# Nanobody mutations against a heavy metal transporter

Target, a heavy metal transporter from the Terrabacteria group: MRKIARIENLDCAVCAAKLEKAISDIAGVNAASLNFISQRLSLDINDAEYASAVEKIHKVAKKLEPDCVIKGL

Starting nanobody, numbered sequentially like the target: QVQLQESGGGLVQAGGSLRLSCAASGNIFRIEAMGWYRQAPGKERELVAGITSDGRTKYADSVKGRFTISRDNAKNTVYLQMNSLKPEDTAVYYCAVEAEPPGNPFLIYSYWGQGTQVTVSS

Structure prediction before any mutation:
């Protein structure tokens, strides 16, 4: 399953790179690309693990970047 | 292949101005965003300014009011007008492009220029 989300309130490029890596390491996430200037998060998620992966994505984002908001998942 | 051609760097006195240009060419389907990063010795690379395909802009706090980003979509070119330059603006400036390649438009890749030196003397 391919999803395109938007990330708001993410103001640090180094932080974006760390968040991208953390998301790409989540079980069920086959690929993740976080484009800092575009504020775009592109995801390829295993269909069977989609709900679990989305929950973990939000948890990781809240832990690393408490103020950021991911829309479109 | 994607090529980024940067120009406009150099040495300038404090208070002066420079205009950076970066033209993107090659195997690109669609450009989603363009921008400029900089890196001074011993520091992490930071975003200076970015502009999206729909015209939204973003600036580092340290350059707001002094730097202006713009793009020419017909030429796939991004510009950075740098006014009121300070010695702390001294860095290598890198053009960055976020673009879809032909054939796999789902993931947007980041492409980088070789960098151009900007040196601001006091």
């Amino acid at each position: 399953m391919r999803k395109i989300a938007r990330i708001e309130n993410l103001d640090c490029a180094v932080c974006a790179a760390k968040l991208e890596k953390a998301i790409s390491d989540i079980a069920g996430v086959n690929a993740a690309s976080l484009n800092f200037i575009s504020q775009r998060l592109s995801l390829d998620i295993n269909d069977a693990e989609y709900a679990s992966a989305v929950e973990k994505i939000h948890k990781v984002a809240k832990k690393l970047e408490p103020d950021c908001v991911i829309k479109g998942l | 292949q994607v090529q980024l051609q940067e120009s406009g760097g150099g040495l300038v006195q404090a208070g002066g101005s420079l205009r950076l240009s970066c033209a993107a060419s090659g195997n690109i389907f669609r450009i989603e965003a363009m921008g400029w990063y900089r890196q001074a010795p011993g520091k992490e690379r930071e975003l200076v300014a970015g502009i999206t395909s729909d015209g939204r802009t973003k600036y580092a706090d340290s350059v707001k009011g002094r730097f202006t980003i713009s793009r020419d979509n017909a030429k796939n070119t991004v510009y950075l007008q740098m006014n009121s330059l300070k010695p702390e603006d001294t860095a290598v400036y890198y053009c960055a492009v976020e673009a879809e390649p032909p054939g796999n438009p789902f993931l947007i890749y980041s492409y980088w220029g070789q960098g151009t030196q900007v040196t601001v003397s006091s």

Every structure and every gain, loss or tie described here is computed, not measured.

## p.Glu98Leu

Can leucine replace this CDR3 glutamate in the starting nanobody, our first reference?

Prediction: Binding is greatly reduced. Glu98 lies against target Asn35 and Ile37, hydrogen bonding to the backbone of Phe36, Ile37 and Ser38 and to the Ser38 side chain. With leucine, the binder cannot be placed reliably. A hydrocarbon side chain cannot accept hydrogen bonds, so this target loop probably loses an essential partner.

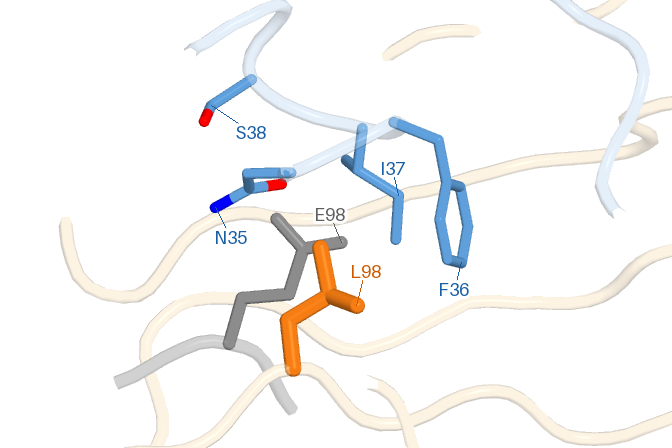
The p.Glu98Leu site beside target Asn35, Phe36, Ile37 and Ser38, with the old side chain gray, the new one orange and target residues blue. Dashes in these pictures mark polar contacts in a single prediction; the text counts only contacts that most of the models share.

## p.Glu98Asn + p.Phe106Tyr + p.Ile108Leu

What do these CDR3 substitutions do together?

Prediction: The candidate underperforms badly in silico. In the reference, Phe106 rests on target Arg2, Lys3, Ile4, Ser42 and Leu43, while Ile108 makes backbone hydrogen bonds to target Ser33 and Asn35. The candidate's binding mode is uncertain. Asparagine, shorter than glutamate and uncharged, may fail to hold the target loop, but its effect is not isolated.

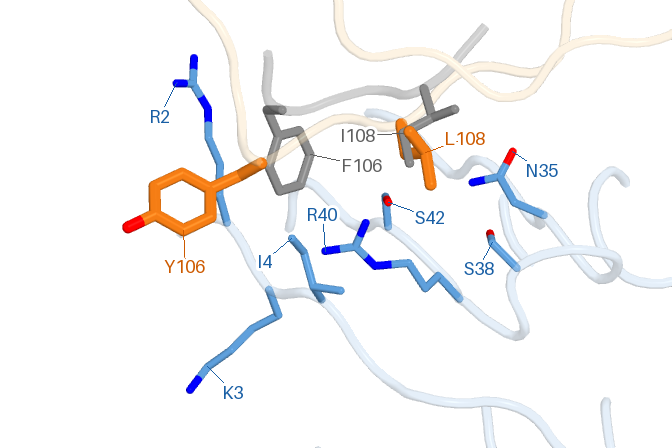
The p.Phe106Tyr and p.Ile108Leu sites with target Arg2, Ile4, Asn35, Arg40 and Ser42.

## p.Arg56Phe

What if an aromatic ring replaces this CDR2 arginine?

Prediction: Binding is essentially unchanged, and the reference stays. Arg56 hydrogen bonds to target Gln39 but sits near the similarly charged target Arg6. Phenylalanine makes no lasting contact, while binder Glu32 gains a salt bridge to target Arg40. Losing a bond and relieving a repulsion may roughly cancel.

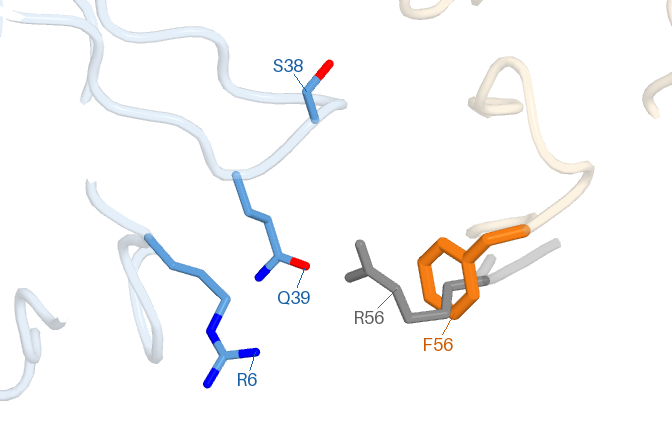
The p.Arg56Phe site near target Arg6, Ser38 and Gln39.

## p.Arg56His

How does histidine fare at the same position?

Prediction: The mutation is tolerated, without displacing the reference. Histidine also gives up the bond to target Gln39 and finds no stable partner. Both replacements suggest that position 56 contributes little overall.

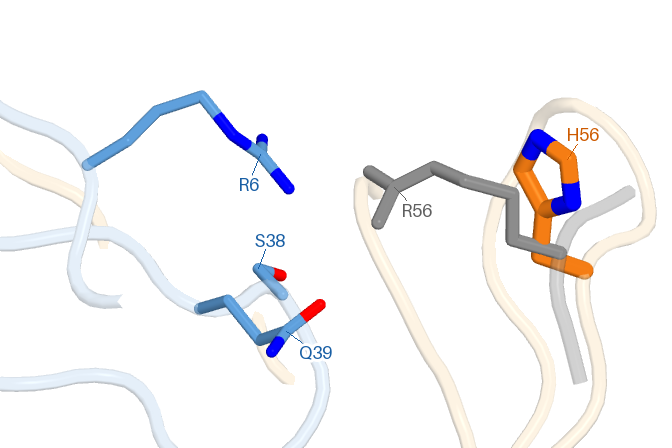
The p.Arg56His site near target Arg6, Ser38 and Gln39.

## p.Ala33Arg + p.Phe106Leu + p.Ile108Val

What follows from a larger CDR1 residue and smaller CDR3 residues?

Prediction: This is a much poorer predicted binder, with no dependable placement on the target. Ala33 sits against target Ile37, where arginine may be too bulky. Leucine and valine also offer less surface to the target strands that Phe106 and Ile108 cover. Any of these could contribute.

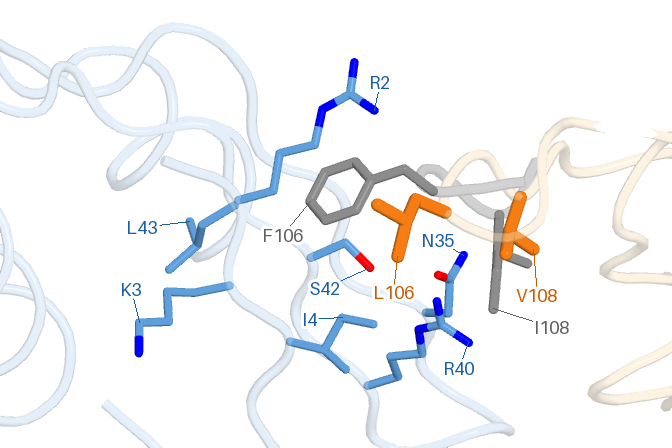
The p.Phe106Leu and p.Ile108Val variant laid onto the reference pose, with target Arg2, Ile4, Asn35, Arg40 and Ser42.

## p.Glu32His + p.Ile51Pro + p.Glu98Asn

What happens with a mutation in each CDR?

Prediction: The combination weakens binding, and the complex is not confidently modelled. Glu32 only grazes target Ser38 and Arg40, as Ile51 does target Ile37. Removing the Glu98 carboxylate is a likely cause, although proline could also distort the strand leading into CDR2.

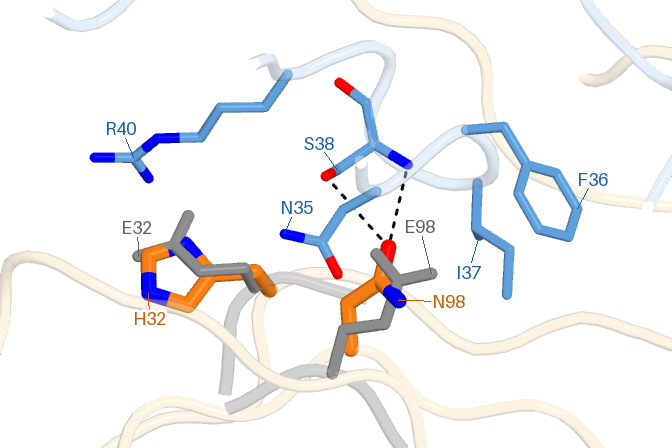
The p.Glu98Asn and p.Glu32His sites with target Asn35, Phe36, Ile37, Ser38 and Arg40.

## p.Gly50Leu + p.Phe106Leu + p.Ser110Asp

How does the binder respond to leucines in CDR2 and CDR3, plus a CDR3 aspartate?

Prediction: These mutations are highly damaging together, leaving no trustworthy pose. Gly50 lies just within reach of target Ile37, and Ser110 brushes target Asn35. Leucine may crowd the space at position 50 while underfilling the space at 106.

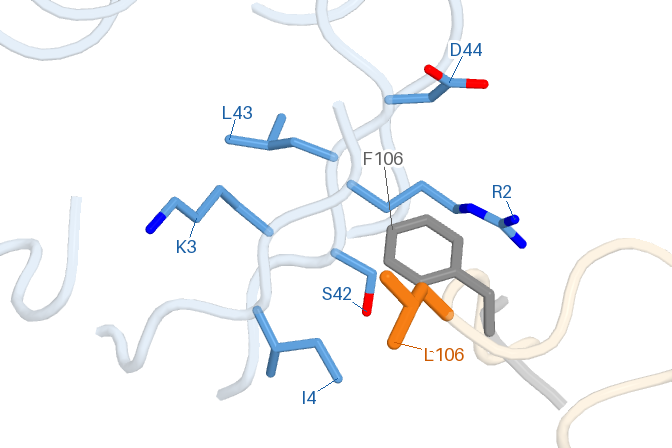
The p.Phe106Leu site with target Arg2, Lys3, Ile4, Ser42 and Leu43.

## p.Lys58Arg + p.Leu107Tyr + p.Ile108Pro

What comes of exchanging a basic CDR2 residue while placing tyrosine and proline in CDR3?

Prediction: Binding is greatly improved, and this candidate becomes the reference. Lys58 formed a salt bridge with target Asp11. Arg58 instead hydrogen bonds to the backbone of target Leu10 and Phe36 and leans on Phe36 and Gln39. Tyr107 covers target Ser33 as well as Ser42, which leucine already touched.

Pro108 loses the backbone bond to target Ser33 but keeps the one to Asn35, still resting on Asn35 and Arg40. Its ring may stiffen CDR3 in a suitable shape. Binder Phe106 adds a backbone bond to target Ser42, and binder Glu32 pairs with target Arg40. No single mutation can be credited.

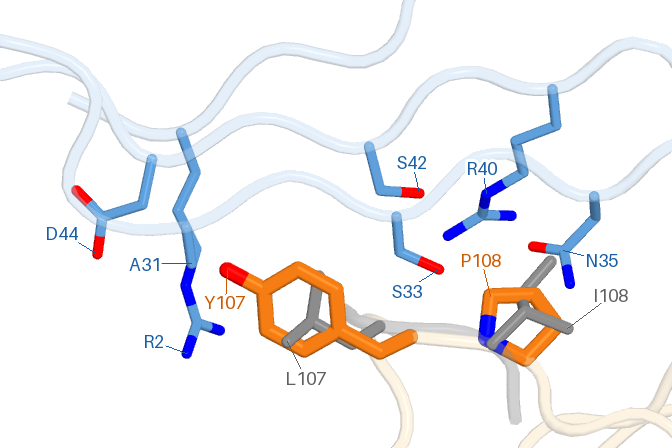
The p.Ile108Pro and p.Leu107Tyr sites with target Ser33, Asn35, Arg40 and Ser42.

## p.Glu32Asp + p.Thr52Asp + p.Tyr107Leu

What if aspartates enter CDR1 and CDR2 as position 107 returns to leucine?

Prediction: The candidate falls far below the reference in silico. Asp32 preserves the salt bridge to target Arg40, but Asp52 loses threonine's contact with target Ser38, and Leu107 no longer covers target Ser33. Binder Arg56 and Arg58 also lose hydrogen bonds, suggesting that CDR2 sits less well.

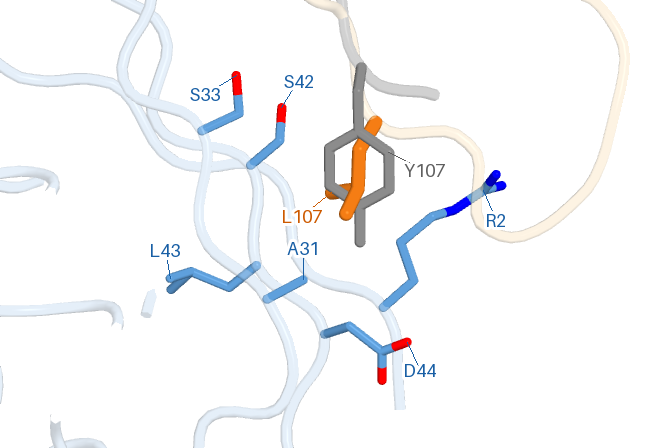
The p.Tyr107Leu site with target Ala31, Ser33, Ser42 and Leu43.

## p.Arg58Lys + p.Glu100Ser + p.Pro108Ile

How do the original residues at 58 and 108 fare alongside a CDR3 serine?

Prediction: Binding is reduced. Lys58 regains target Asp11 but gives up arginine's backbone bonds, and Ile108 recovers its bond to target Ser33. Ser100 drops glutamate's salt bridge to target Arg40, and binder Phe106 loses its backbone bond there. The result is consistent with Arg58 or Pro108 being useful, though the serine complicates that reading.

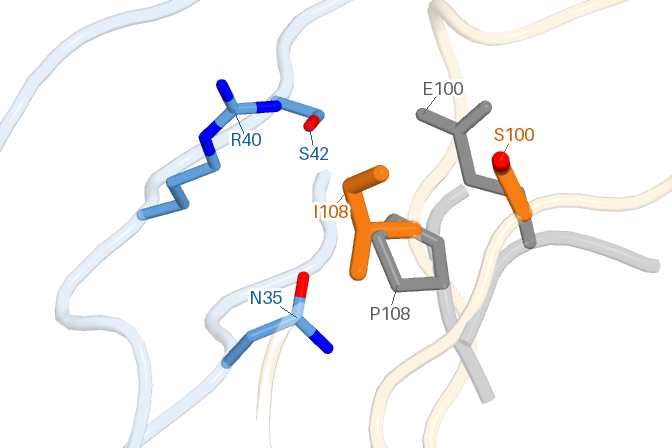
The p.Pro108Ile and p.Glu100Ser sites with target Asn35, Arg40 and Ser42.

## p.Ser53Asp + p.Arg58Lys + p.Tyr107Trp

What does tryptophan in CDR3 do together with these CDR2 mutations?

Prediction: The result is a poorer predicted binder. Trp107 spreads beyond tyrosine's footprint to target Arg2, Ala31, Ala32, Leu43 and Asp44. However, binder Phe106 loses target Arg2, and binder Arg56 loses its hydrogen bonds. Lys58 bonds to target Leu10 and Asp11 but leaves Phe36, while position 53 stays out of contact. A wider footprint at one position need not improve the whole interface.

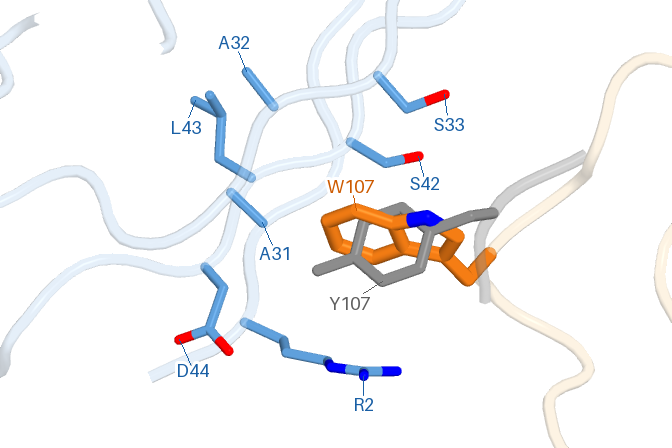
The p.Tyr107Trp site with target Arg2, Ala31, Ala32, Ser33, Ser42, Leu43 and Asp44.

## p.Glu32Tyr + p.Glu98Tyr + p.Tyr107Thr

Can tyrosines replace glutamates in CDR1 and CDR3 while position 107 shrinks?

Prediction: Binding is sharply weakened, and no reliable arrangement emerges. The mutations remove the carboxylates facing target Arg40 and the Phe36–Ser38 loop, along with the ring over target Ser33 and Ser42. Given p.Glu98Leu, losing Glu98 might alone be enough.

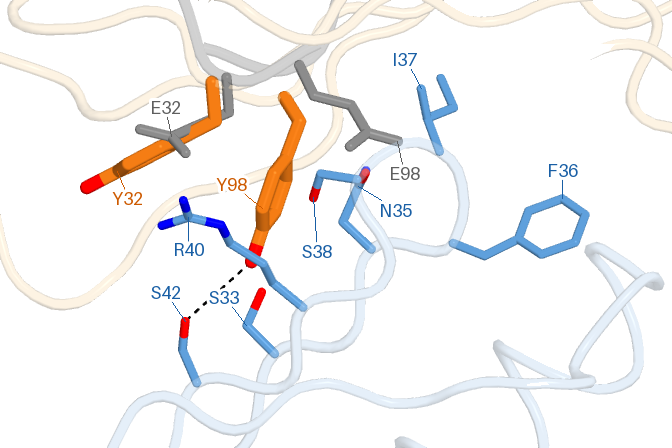
The p.Glu98Tyr and p.Glu32Tyr sites with target Asn35, Phe36, Ile37, Ser38 and Arg40.

## p.Arg58Gln + p.Glu100Tyr + p.Phe106Tyr

What is the effect of glutamine in CDR2 and tyrosines in CDR3?

Prediction: The set is severely damaging. Gln58 only skims the target, without arginine's backbone bonds. Tyr100 hydrogen bonds to target Arg40 in place of a salt bridge. Tyr106 retains target Arg2 but loses Ile4, Ser42, Leu43 and the backbone bonds, perhaps because its hydroxyl fits poorly in a partly nonpolar site.

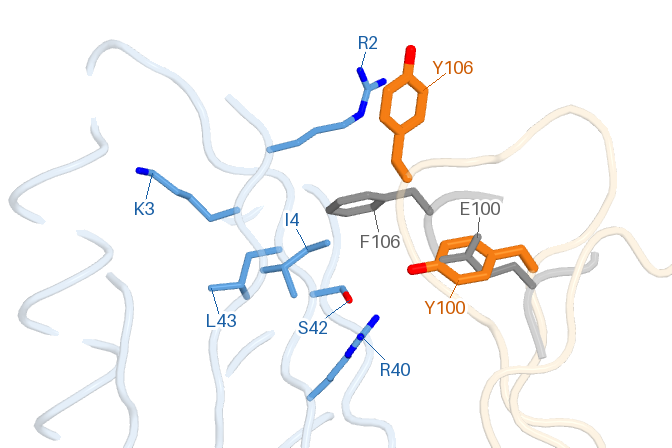
The p.Phe106Tyr and p.Glu100Tyr sites with target Arg2, Ile4, Arg40, Ser42 and Leu43.

## p.Glu100Leu

What does leucine alone do at this CDR3 position?

Prediction: The mutation is advantageous and is carried into the new reference. Leucine makes only slight contact with target Arg40, where glutamate formed a salt bridge. Binder Arg56 also loses its bond to the target Ser38 backbone, and binder Arg58 leaves target Gln39. These contacts do not explain the gain, but the Glu100 salt bridge appears dispensable.

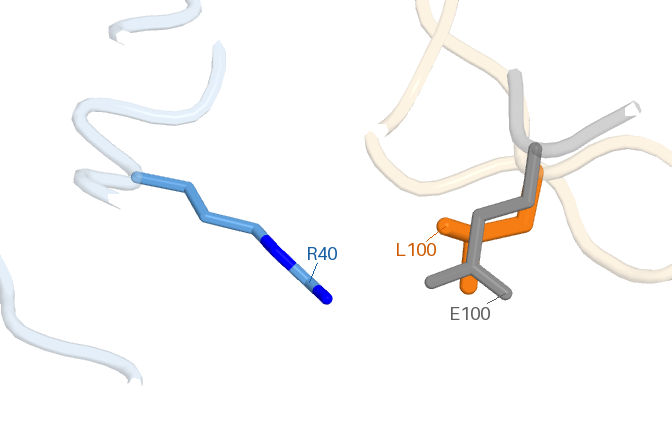
The p.Glu100Leu site beside target Arg40.

## p.Phe106Ser

Can a small polar residue take the place of this CDR3 ring?

Prediction: Binding is drastically reduced. Serine hydrogen bonds to target Arg2 but loses phenylalanine's packing across Arg2–Ile4, Ser42 and Leu43, and its backbone bonds to Arg40 and Ser42. Binder Pro108 also slips off target Arg40. This single mutation suggests that the ring anchors CDR3 against the target strands.

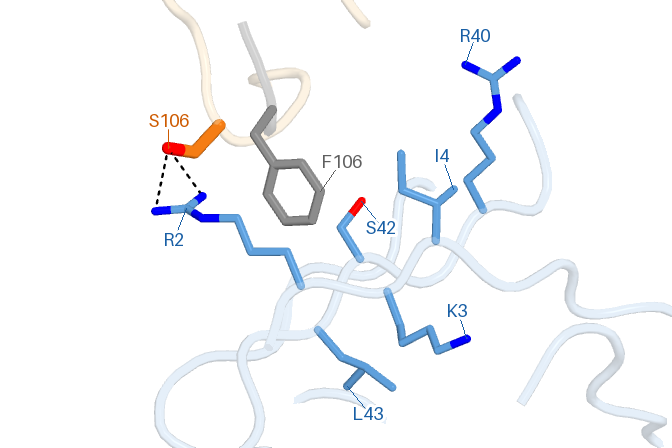
The p.Phe106Ser site with target Arg2, Lys3, Ile4, Arg40, Ser42 and Leu43.

## p.Phe29Tyr + p.Asn104Asp + p.Tyr107Phe

What if CDR1 gains a hydroxyl while CDR3 loses one and acquires a negative charge?

Prediction: This candidate outperforms the reference in silico and replaces it. Asp104 forms a salt bridge with target Arg2, which asparagine scarcely reached. Phe107 keeps target Ser33 and Ser42 and adds the nonpolar Ala31, Ala32 and Leu43, although binder Phe106 loses its backbone bond to Ser42. Position 29 has no persistent contact before or after. Charge pairing and closer packing are both plausible contributors.

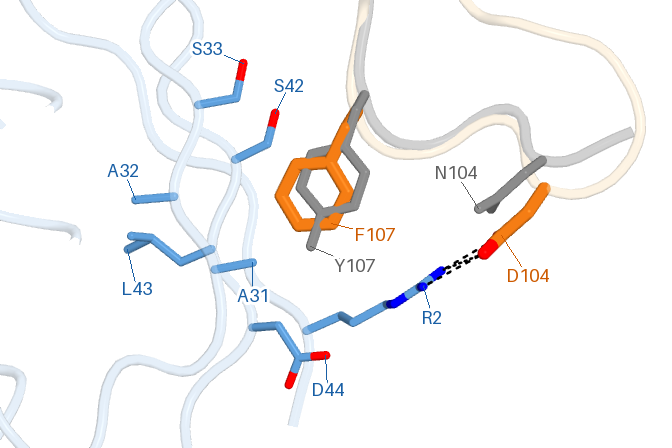
The p.Tyr107Phe and p.Asn104Asp sites with target Arg2, Ala31, Ala32, Ser33, Ser42 and Leu43.

## p.Gly50Ser + p.Phe106Tyr + p.Pro108Thr

How do hydroxyl-bearing residues fare at these CDR2 and CDR3 positions?

Prediction: The candidate is a far poorer predicted binder. Ser50 presses against target Ile37, while binder Tyr37 loses that contact. Thr108 makes backbone hydrogen bonds to target Ser33, Asn35 and Ser42 and a side-chain bond to Arg40. Tyr106 keeps target Arg2 and Ile4 but loses Lys3, Ser42, Leu43 and the backbone bond to Arg40. The added hydrogen bonds apparently cannot offset the disturbed packing.

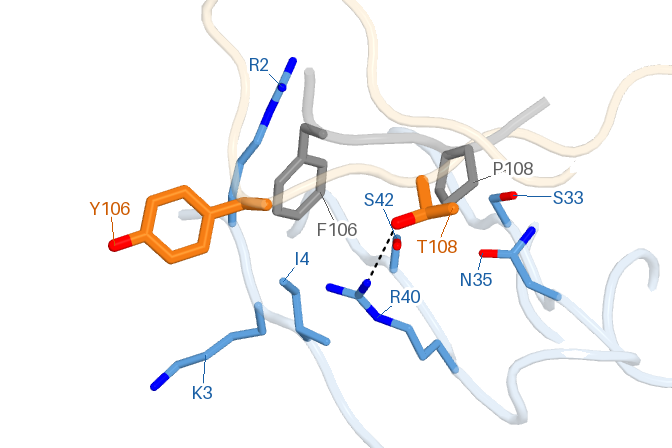
The p.Phe106Tyr and p.Pro108Thr sites with target Arg2, Ile4, Ser33, Asn35, Arg40 and Ser42.

## p.Ala33Asp

Can this CDR1 position take an acidic side chain?

Prediction: The mutation greatly weakens binding, so the reference stands. Alanine fits against target Ile37 and Ser38, whereas with aspartate the binder's placement is uncertain. As with arginine earlier, a larger, charged group probably suits this tight, partly hydrophobic spot poorly.

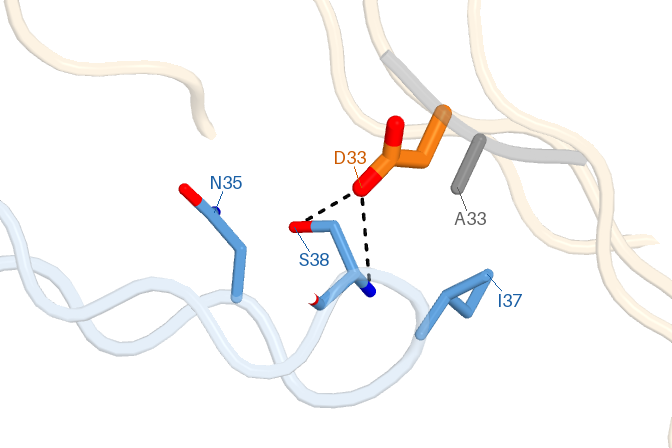
The p.Ala33Asp site beside target Asn35, Ile37 and Ser38.

## The resulting design

The best design carries p.Phe29Tyr + p.Lys58Arg + p.Glu100Leu + p.Asn104Asp + p.Leu107Phe + p.Ile108Pro. It is a far better predicted binder than the starting nanobody, and its interface is modelled with confidence.

Its sequence: QVQLQESGGGLVQAGGSLRLSCAASGNIYRIEAMGWYRQAPGKERELVAGITSDGRTRYADSVKGRFTISRDNAKNTVYLQMNSLKPEDTAVYYCAVEALPPGDPFFPYSYWGQGTQVTVSS

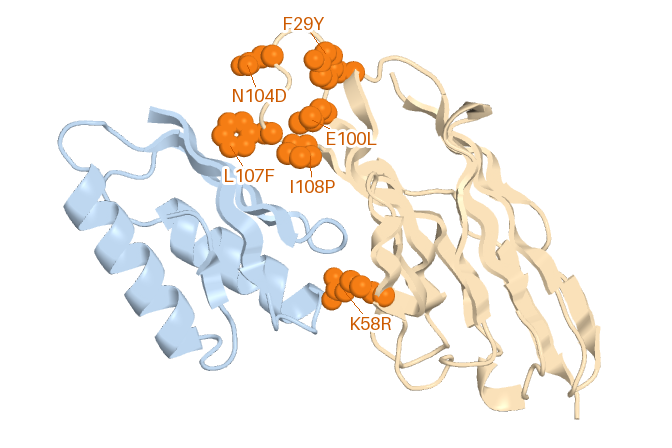
The whole final complex, with the target pale blue, the binder pale orange and side chains that differ from the start as orange spheres.

## What this target wants from a binder

At the target's Phe36–Ser38 loop, the predictions favor glutamate at binder position 98 to accept hydrogen bonds, and a small, uncharged Ala33 against Ile37. Framework Tyr37 and Leu47 supply hydrophobic packing, and Arg58 reaches the backbone of target Leu10 and Phe36.

Along the target strands, they favor phenylalanine at binder positions 106 and 107, followed by Pro108. Acidic residues at 32 and 104 complement target Arg40 and Arg2. The support for Arg58, Asp104, Phe107 and Pro108 comes from combined mutations, so their individual value is uncertain. Leucine is preferred to glutamate at 100, and position 56 is permissive.

The predictions argue against replacing Glu98, putting charge at 33, or shrinking Phe106. Candidates with tyrosine at 106 or a side chain at Gly50 also fared poorly, though always alongside other mutations. Extra hydrogen bonds or salt bridges are no guarantee of better predicted binding, especially when these anchors are disturbed.